# A nanobody against a YokE-like PH domain

The surface this nanobody covers is a patch of strands and short loops on a YokE-like PH domain-containing protein from Microbispora. It mixes aromatic rings, glycines that leave the backbone accessible, and positively charged side chains. The structures and binding changes described here are all predicted, and none is measured.

Target: MPLPSTVRERCRPFLDPDEVLHYLFPAYTQGANFIFAVTDRTITILHCGAFNRDRPKGVYARLPRATRIGPVNTNLDPVFRCNGMGYRVDDQYVSTILAADAEIAGAPVLPPDPEWET

Starting nanobody: EVQLVESGGGLVQAGESLRLSCAASGSSGSPEMMGWYRQPPGKQREGVAAIMIFGGTDYAESVKGRFAISKANAKNTVYLQMNSLRPEDTAVYYCKVTIGFKDYWGQGTQVTVSS

Modelled complex:
């Protein structure tokens, strides 16, 4: 299921007013929840804390849009590394990550090599 | 493997305090997250308080200002100071520790607050 519009509205204050939000997906690492907001200009990673997956508390990182999110290692539960941190993501969002990466310079989504594999 | 030992639960009257502790053993490193959850009678388990390596502390709204989480890094032990207890704080309290992508849970300790 895509994230509800209420979650999108909670994320908007952390973005520039004229940014166009293209993709939104939750991710989890090390006991904490995050939301990745992929806009026309940035990948903004929002921190939600330990208990809520849908209520951002602040900006953890703001990355250039050209930053690759994937590849997603799907050998077990889906995981990816971004901005020096490994994240778990639900299966339903693997295609979202691939779509976001495919928009970078028109290339097919390519997995990065090996440090991601278990 | 990692084992969690919770202690400090019991029966108290409203307005009193309790201090819970949870010691993690069998781990070679510091947990990235340590926290407390609770399951009130007939309800789902809910988060109470957590310490996270890069997110600081997090509290449920219902306990802010009354509960305080802390940890002893050298002992891999997390504490929950529960002040101004209310009957609605009655629950089984569970310790949770996250190492990597794995979550570990304690056995639970009963906290009962009578009026």
């Amino acid at each position: 299921m895509p994230l509800p519009s209420t979650v999108r509205e909670r994320c908007r204050p952390f973005l520039d007013p004229d940014e166009v939000l293209h993709y939104l997906f939750p991710a989890y690492t090390q006991g904490a929840n995050f939301i990745f907001a992929v806009t026309d200009r940035t990948i903004t990673i929002l921190h939600c804390g330990a208990f809520n997956r849908d209520r951002p508390k602040g900006v953890y990182a703001r990355l250039p849009r050209a930053t690759r999110i994937g590849p997603v290692n799907t050998n077990l539960d889906p995981v990816f590394r971004c901005n020096g941190m490994g994240y778990r993501v639900d299966d339903q969002y693997v295609s979202t990550i691939l779509a976001a990466d495919a928009e970078i310079a028109g290339a097919p989504v390519l997995p990065p090599d090996p440090e991601w594999e278990t | 493997e990692v084992q969690l030992v919770e202690s400090g639960g019991g029966l108290v009257q409203a307005g009193e305090s309790l201090r819970l502790s949870c010691a993690a053993s069998g781990s070679s490193g510091s947990p990235e997250m340590m926290g407390w959850y609770r399951q009130p009678p007939g309800k789902q388990r809910e988060g109470v308080a957590a310490i996270m390596i890069f997110g600081g502390t997090d509290y449920a709204e219902s306990v802010k200002g009354r509960f305080a989480i802390s940890k002893a890094n050298a002992k891999n032990t997390v504490y929950l100071q529960m002040n101004s207890l209310r009957p609605e704080d009655t629950a089984v309290y569970y310790c949770k520790v996250t190492i990597g992508f794995k979550d570990y849970w304690g056995q639970g300790t009963q906290v009962t607050v009578s009026s």

Numbering runs sequentially along each chain and follows no antibody scheme. Mutations are always in the binder, and each variant is built on the running best and compared with it.

## CDR2 beside the target's Ala50 and Phe51

Problem: What does D58I do to predicted binding?

Solution: It weakens it greatly. The binder's Asp58 hydrogen-bonds to the backbone of target Ala50, rests against Phe51 and forms a salt bridge with Lys57. Isoleucine can make neither polar interaction, which probably explains why the variant cannot be placed reliably on the target. The starting design remains the running best.

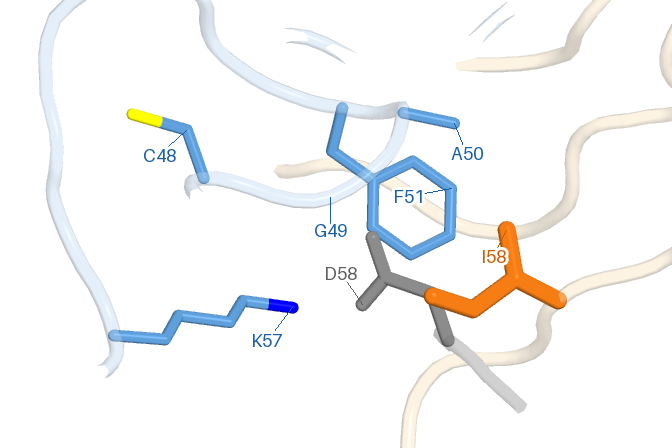
D58I near target Ala50, Phe51 and Lys57, with the old side chain gray, the new one orange and the target's residues blue. The close-ups each come from a single predicted structure, whose polar contacts are dashed; a bond that most other predictions lack is treated as absent in the text.

Problem: Is binding predicted to be tighter or looser after A50F and Y59R together?

Solution: Much looser. The binder's small Ala50 sits against target Phe51, which its Tyr59 only grazes. With the mutations, no dependable complex emerges. Crowding around Phe51 is plausible, but this variant cannot separate the added ring from the added charge. Both are dropped.

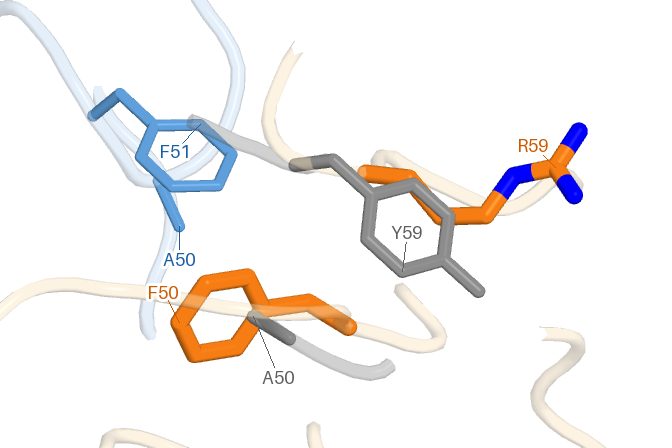
A50F and Y59R beside target Ala50 and Phe51.

## CDR2 and CDR3 across the strands

Problem: What is the predicted effect of F54V on binding?

Solution: Positive. The binder's Phe54 lies against target Phe34 and Tyr60. Valine keeps Phe34, gives up Tyr60 and reaches Gln30 and Met85, while binder Met52 gains a contact with target Gly31. A compact hydrophobic side chain may let CDR2 settle more closely than a ring does. This variant becomes the running best.

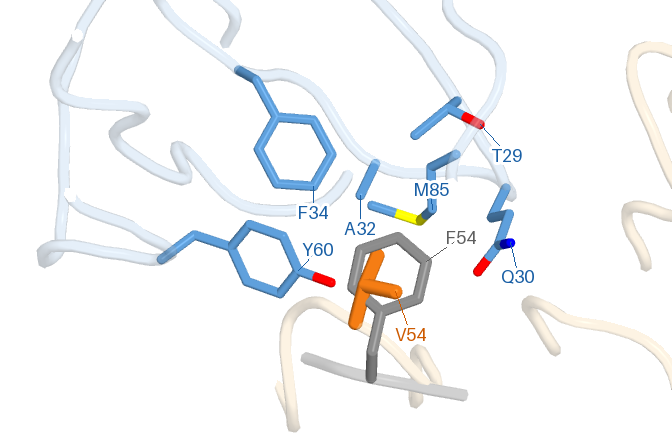
F54V among target Gln30, Phe34, Tyr60 and Met85.

Problem: Is the variant with G55I and T98E predicted to strengthen or weaken binding?

Solution: To strengthen it. The binder's Gly55 hardly reaches target His47, whereas isoleucine nestles among Ala32, Phe34, His47, Gly49 and Tyr60, a largely nonpolar patch suited to its branched side chain.

In CDR3, binder Thr98 simply rests on target Gly31. Glutamate hydrogen-bonds to that residue's backbone, leans on and hydrogen-bonds to Tyr28, and forms a salt bridge with Arg88. Binder Phe101 loses touch with target Tyr87. Either mutation could account for the gain, and both enter the running best.

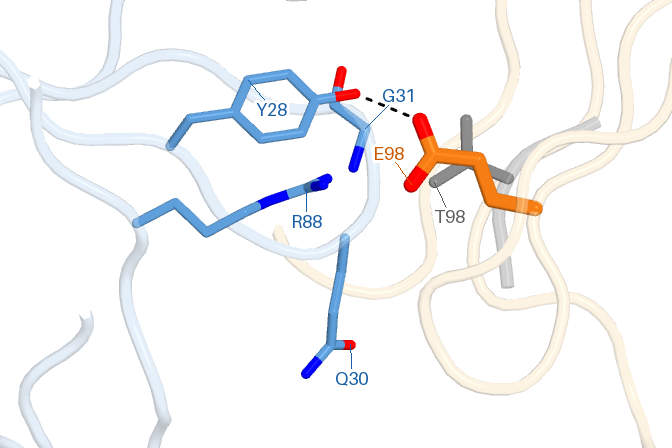
T98E with target Tyr28, Gln30, Gly31 and Arg88.

Problem: What does D58W do to predicted binding?

Solution: It weakens it severely. Here the binder's Asp58 touches target Gly49 and holds its bonds to the Ala50 backbone and Lys57. Tryptophan is bulky and uncharged, an apparently poor match for this polar site, and the model finds no convincing placement for the variant. Asp58 stays.

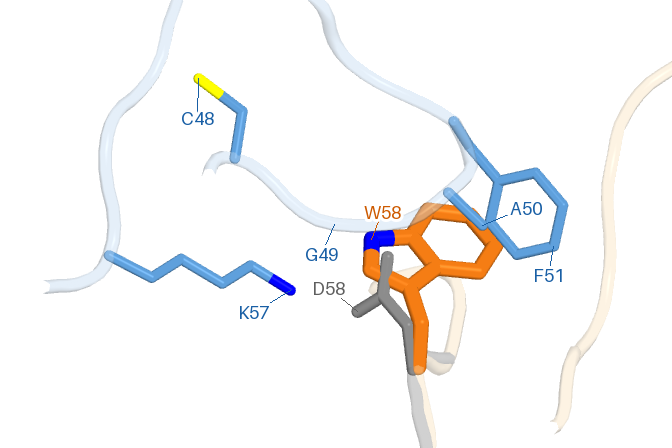
D58W, with the variant laid onto the earlier design's pose, near target Gly49, Ala50, Phe51 and Lys57.

Problem: Tighter or looser predicted binding after V54P?

Solution: Far looser. The binder's Val54 contacts target Gln30 and Met85, but proline only brushes Tyr60. Next door, binder Ile55 loses target Ala32, His47 and Gly49. Proline restricts the backbone, so it probably reshapes the loop and pulls its neighbor out of place. Val54 is kept.

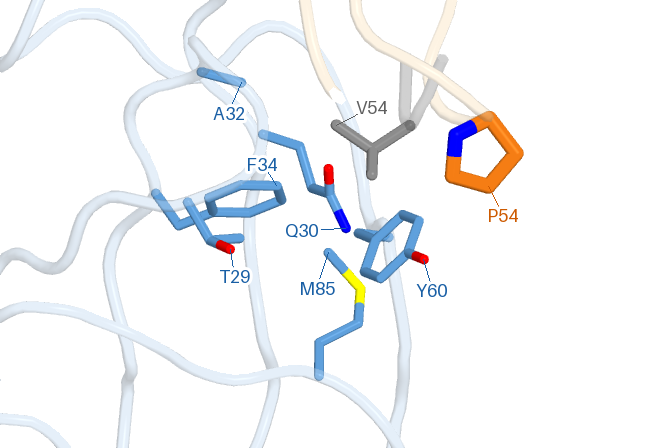
V54P near target Gln30, Phe34, Tyr60 and Met85.

Problem: How does E98G affect predicted binding?

Solution: Neutral. Glycine gives up all the bonds from binder Glu98 to target Tyr28, Gly31 and Arg88 and makes no lasting contact of its own. However, binder Gly100 gains a backbone-to-backbone hydrogen bond with target Gln30, and binder Phe101 picks up target Val79 and Gly86.

CDR3 seems able to compensate by rearranging. The result also hints that Ile55 supplied much of the earlier joint gain. The running best retains Glu98.

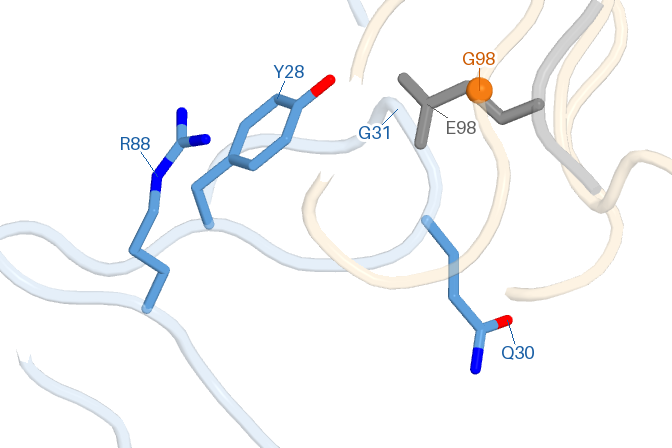
E98G with target Tyr28, Gln30, Gly31 and Arg88.

Problem: Is the D58S variant predicted to bind more strongly or more weakly?

Solution: More weakly. Like the binder's Asp58, serine hydrogen-bonds to the backbone of target Ala50, and it also rests against that residue. It loses the Gly49 contact and the salt bridge with Lys57. A small polar group seems to preserve part of the aspartate's role, which would explain a milder loss than with isoleucine or tryptophan. It is not adopted.

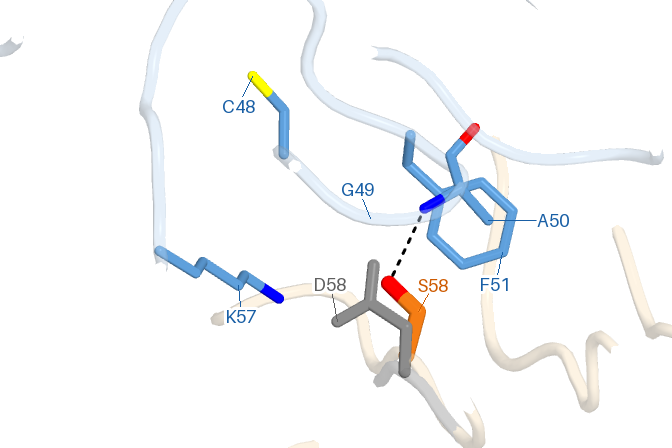
D58S near target Gly49, Ala50 and Lys57.

Problem: What does D58I do to predicted binding now that the binder carries Val54, Ile55 and Glu98?

Solution: It again weakens it greatly. The bonds to the target's Ala50 backbone and Lys57 are no longer possible, and the complex cannot be modelled with confidence. The gains elsewhere apparently cannot make up for them, so Asp58 remains.

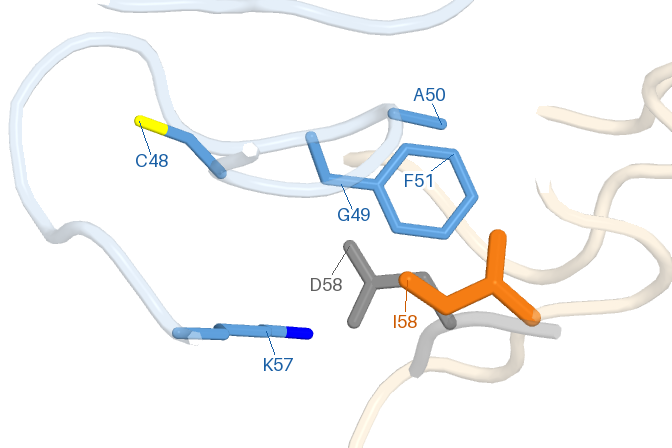
D58I beside target Gly49, Ala50, Phe51 and Lys57.

## CDR1 and the target's Gln30

Problem: Is predicted binding tighter or looser after E32N?

Solution: Neither, really. The binder's Glu32 lies against target Gln30, and asparagine does the same. A shorter, neutral polar side chain serves about equally well, so the negative charge appears dispensable. The running best keeps Glu32.

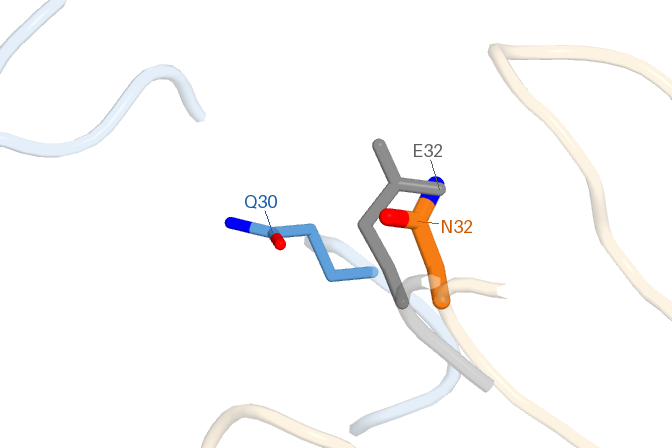
E32N next to target Gln30.

Problem: What is the predicted effect of P31F?

Solution: Positive. Neither proline nor phenylalanine at binder position 31 makes a persistent contact with the target. The differences lie in CDR3, where binder Phe101 gains target Tyr28 and Tyr87, while binder Glu98 loses its hydrogen bond to the backbone of target Gly31.

The benefit is presumably indirect, perhaps a change in CDR1 that helps seat the Phe101 ring among the tyrosines. The contacts do not show how. This variant becomes the running best.

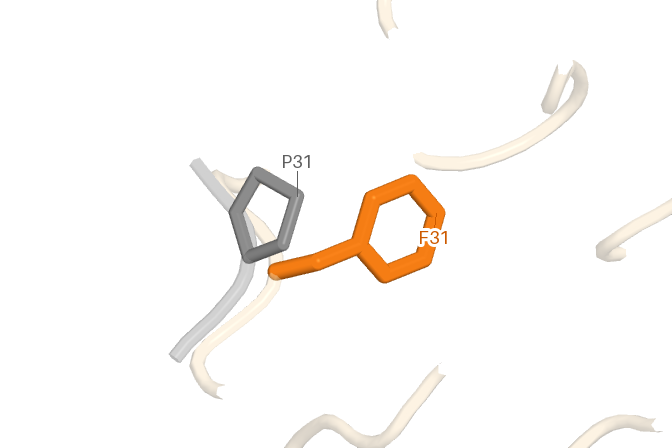
P31F, with no target residue close enough to be drawn.

Problem: Is the E32I variant predicted to strengthen or weaken binding?

Solution: To weaken it, by a large margin. Isoleucine touches target Gln30 just as the binder's Glu32 does, so the local contact does not explain the loss. Farther off, binder Phe101 comes away from target Tyr28 and Tyr87. Since asparagine is tolerated, a branched nonpolar residue here may disturb how the loops sit together. Glu32 stays.

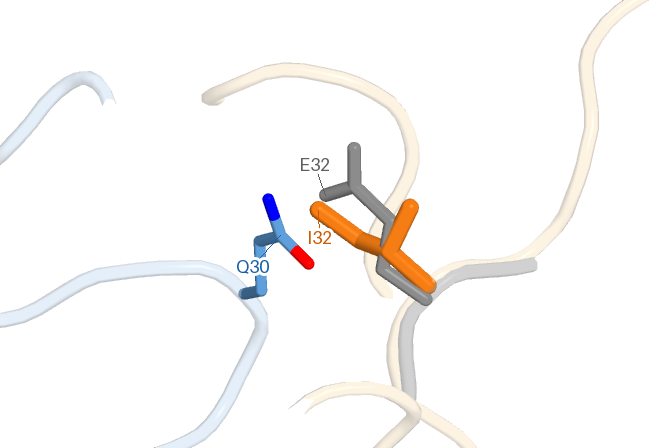
E32I next to target Gln30.

## The CDR2 face and the CDR3 tip

Problem: What does D58T do to predicted binding?

Solution: It weakens it. Threonine lies against target Ala50 and Phe51 and hydrogen-bonds to Lys57, but it lacks the salt bridge and the Ala50 backbone bond of the binder's Asp58. Serine and threonine each retain one polar partner, while aspartate engages both and supplies a charge. That probably explains its advantage, and it is kept.

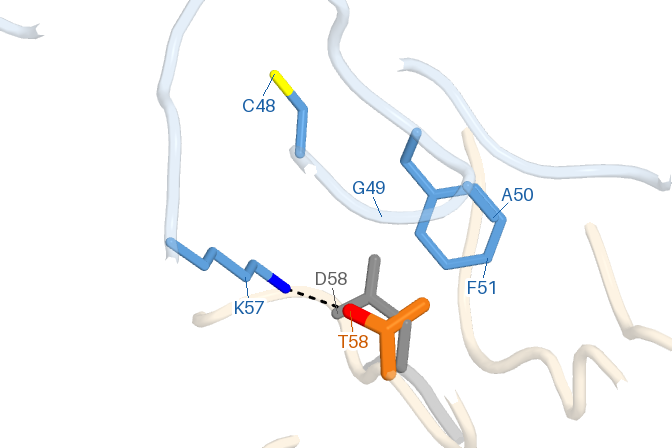
D58T near target Ala50, Phe51 and Lys57.

Problem: Tighter or looser predicted binding after I55S and F101R together?

Solution: Looser. Where the binder's Ile55 fills its patch, serine only skims target Ala32, His47 and Gly49, and misses Phe34 and Tyr60. Binder Phe101 lies against target Tyr28, Tyr87 and Arg88, whereas arginine merely brushes Asp77, Val79 and Arg88, bringing like charges near each other.

Binder Val54 regains target Phe34, but that appears small compensation. Both mutated sites lose packing, so neither can be blamed alone, and neither mutation is kept.

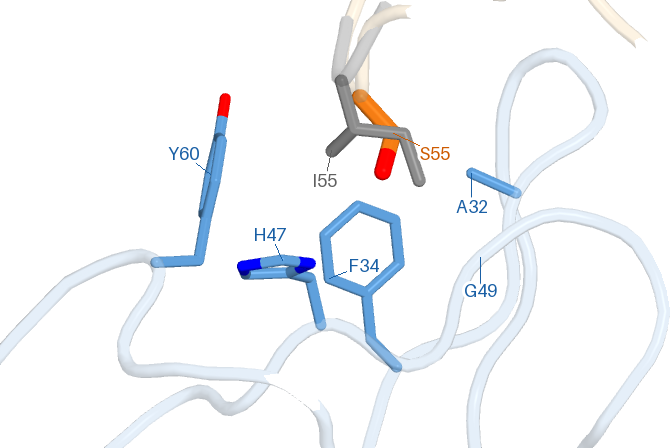
I55S among target Ala32, Phe34, His47, Gly49 and Tyr60.

Problem: What is the predicted effect of A50F on its own?

Solution: Negative. The new ring keeps the binder's contact with target Phe51 and adds target Ala50. Binder Val54 gains target Phe34 and Met85, and binder Ala60 reaches Phe51. Meanwhile, binder Tyr37 loses target Phe51, Ile55 loses target Tyr60, and Phe101 loses target Tyr28.

The extra bulk probably shifts the binder, trading established contacts for less useful ones. The running best keeps its alanine.

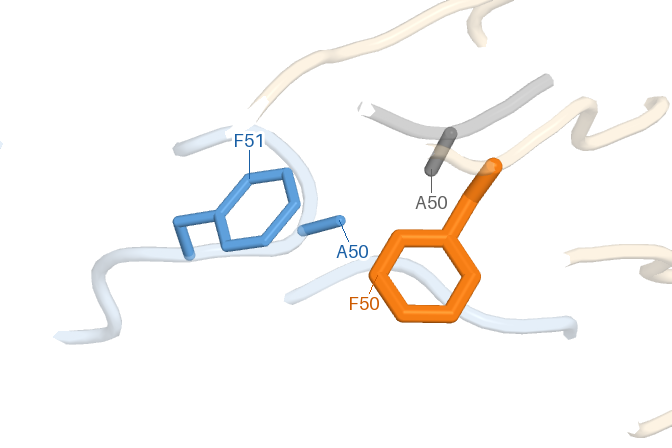
A50F beside target Ala50 and Phe51.

Problem: Is the variant with V54K and I55M predicted to strengthen or weaken binding?

Solution: To weaken it. Lysine keeps the contact that binder Val54 makes with target Gln30 but gains no charged partner. Methionine reaches target Phe34, His47 and Tyr60, yet misses Ala32 and Gly49, which binder Ile55 covers. Binder Ile53 gains target Gln30, and binder Asp58 loses target Phe51.

Long, flexible side chains may fit here less snugly than compact branched ones, though their separate effects are unknown. Both mutations are dropped.

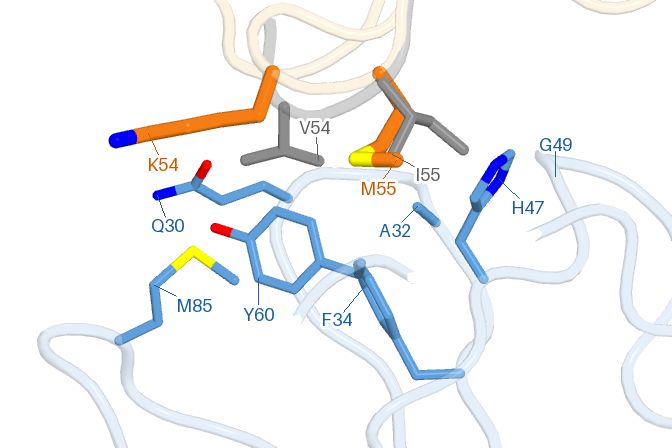
V54K and I55M near target Gln30, Ala32, Phe34, His47, Gly49 and Tyr60.

## What the target wants from a binder

The best design overall carries P31F, F54V, G55I and T98E. It is predicted to bind far better than the start, and its interface is modelled with confidence.

Final nanobody: EVQLVESGGGLVQAGESLRLSCAASGSSGSFEMMGWYRQPPGKQREGVAAIMIVIGTDYAESVKGRFAISKANAKNTVYLQMNSLRPEDTAVYYCKVEIGFKDYWGQGTQVTVSS

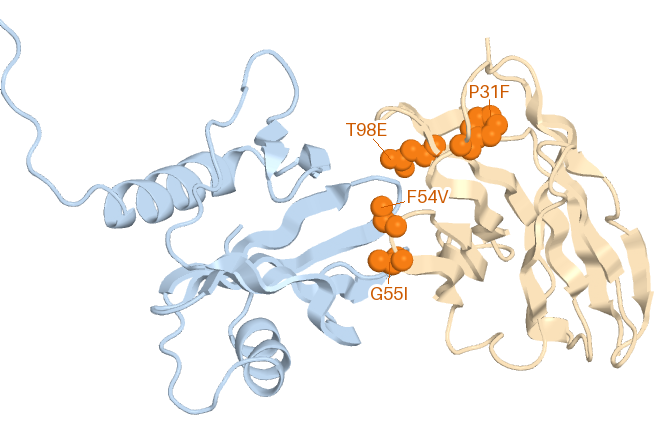
The whole final complex, with the target pale blue, the binder pale orange and the side chains that differ from the start as orange spheres.

The predictions favor aspartate at binder position 58, where it pairs with target Lys57 and bonds to the Ala50 backbone. They favor a small residue at binder position 50, leaving room for target Phe51 to meet binder Tyr37. Compact hydrophobic residues do best at binder positions 54 and 55, with valine beside target Gln30 and isoleucine on the patch around Phe34, His47 and Tyr60.

In CDR3, the favored designs set Phe101 against target Tyr28, Tyr87 and Arg88, although its contribution is never isolated. Binder Glu98 bonds to target Tyr28, but glycine does about as well there. In CDR1, the predictions favor a polar residue at position 32 and phenylalanine at 31, which seems to act indirectly.

On the binder, they argue against replacing Asp58, especially with a hydrophobic residue, and against a ring at 50, proline at 54 or isoleucine at 32. They also disfavor serine at 55 combined with arginine at 101, and lysine at 54 combined with methionine at 55.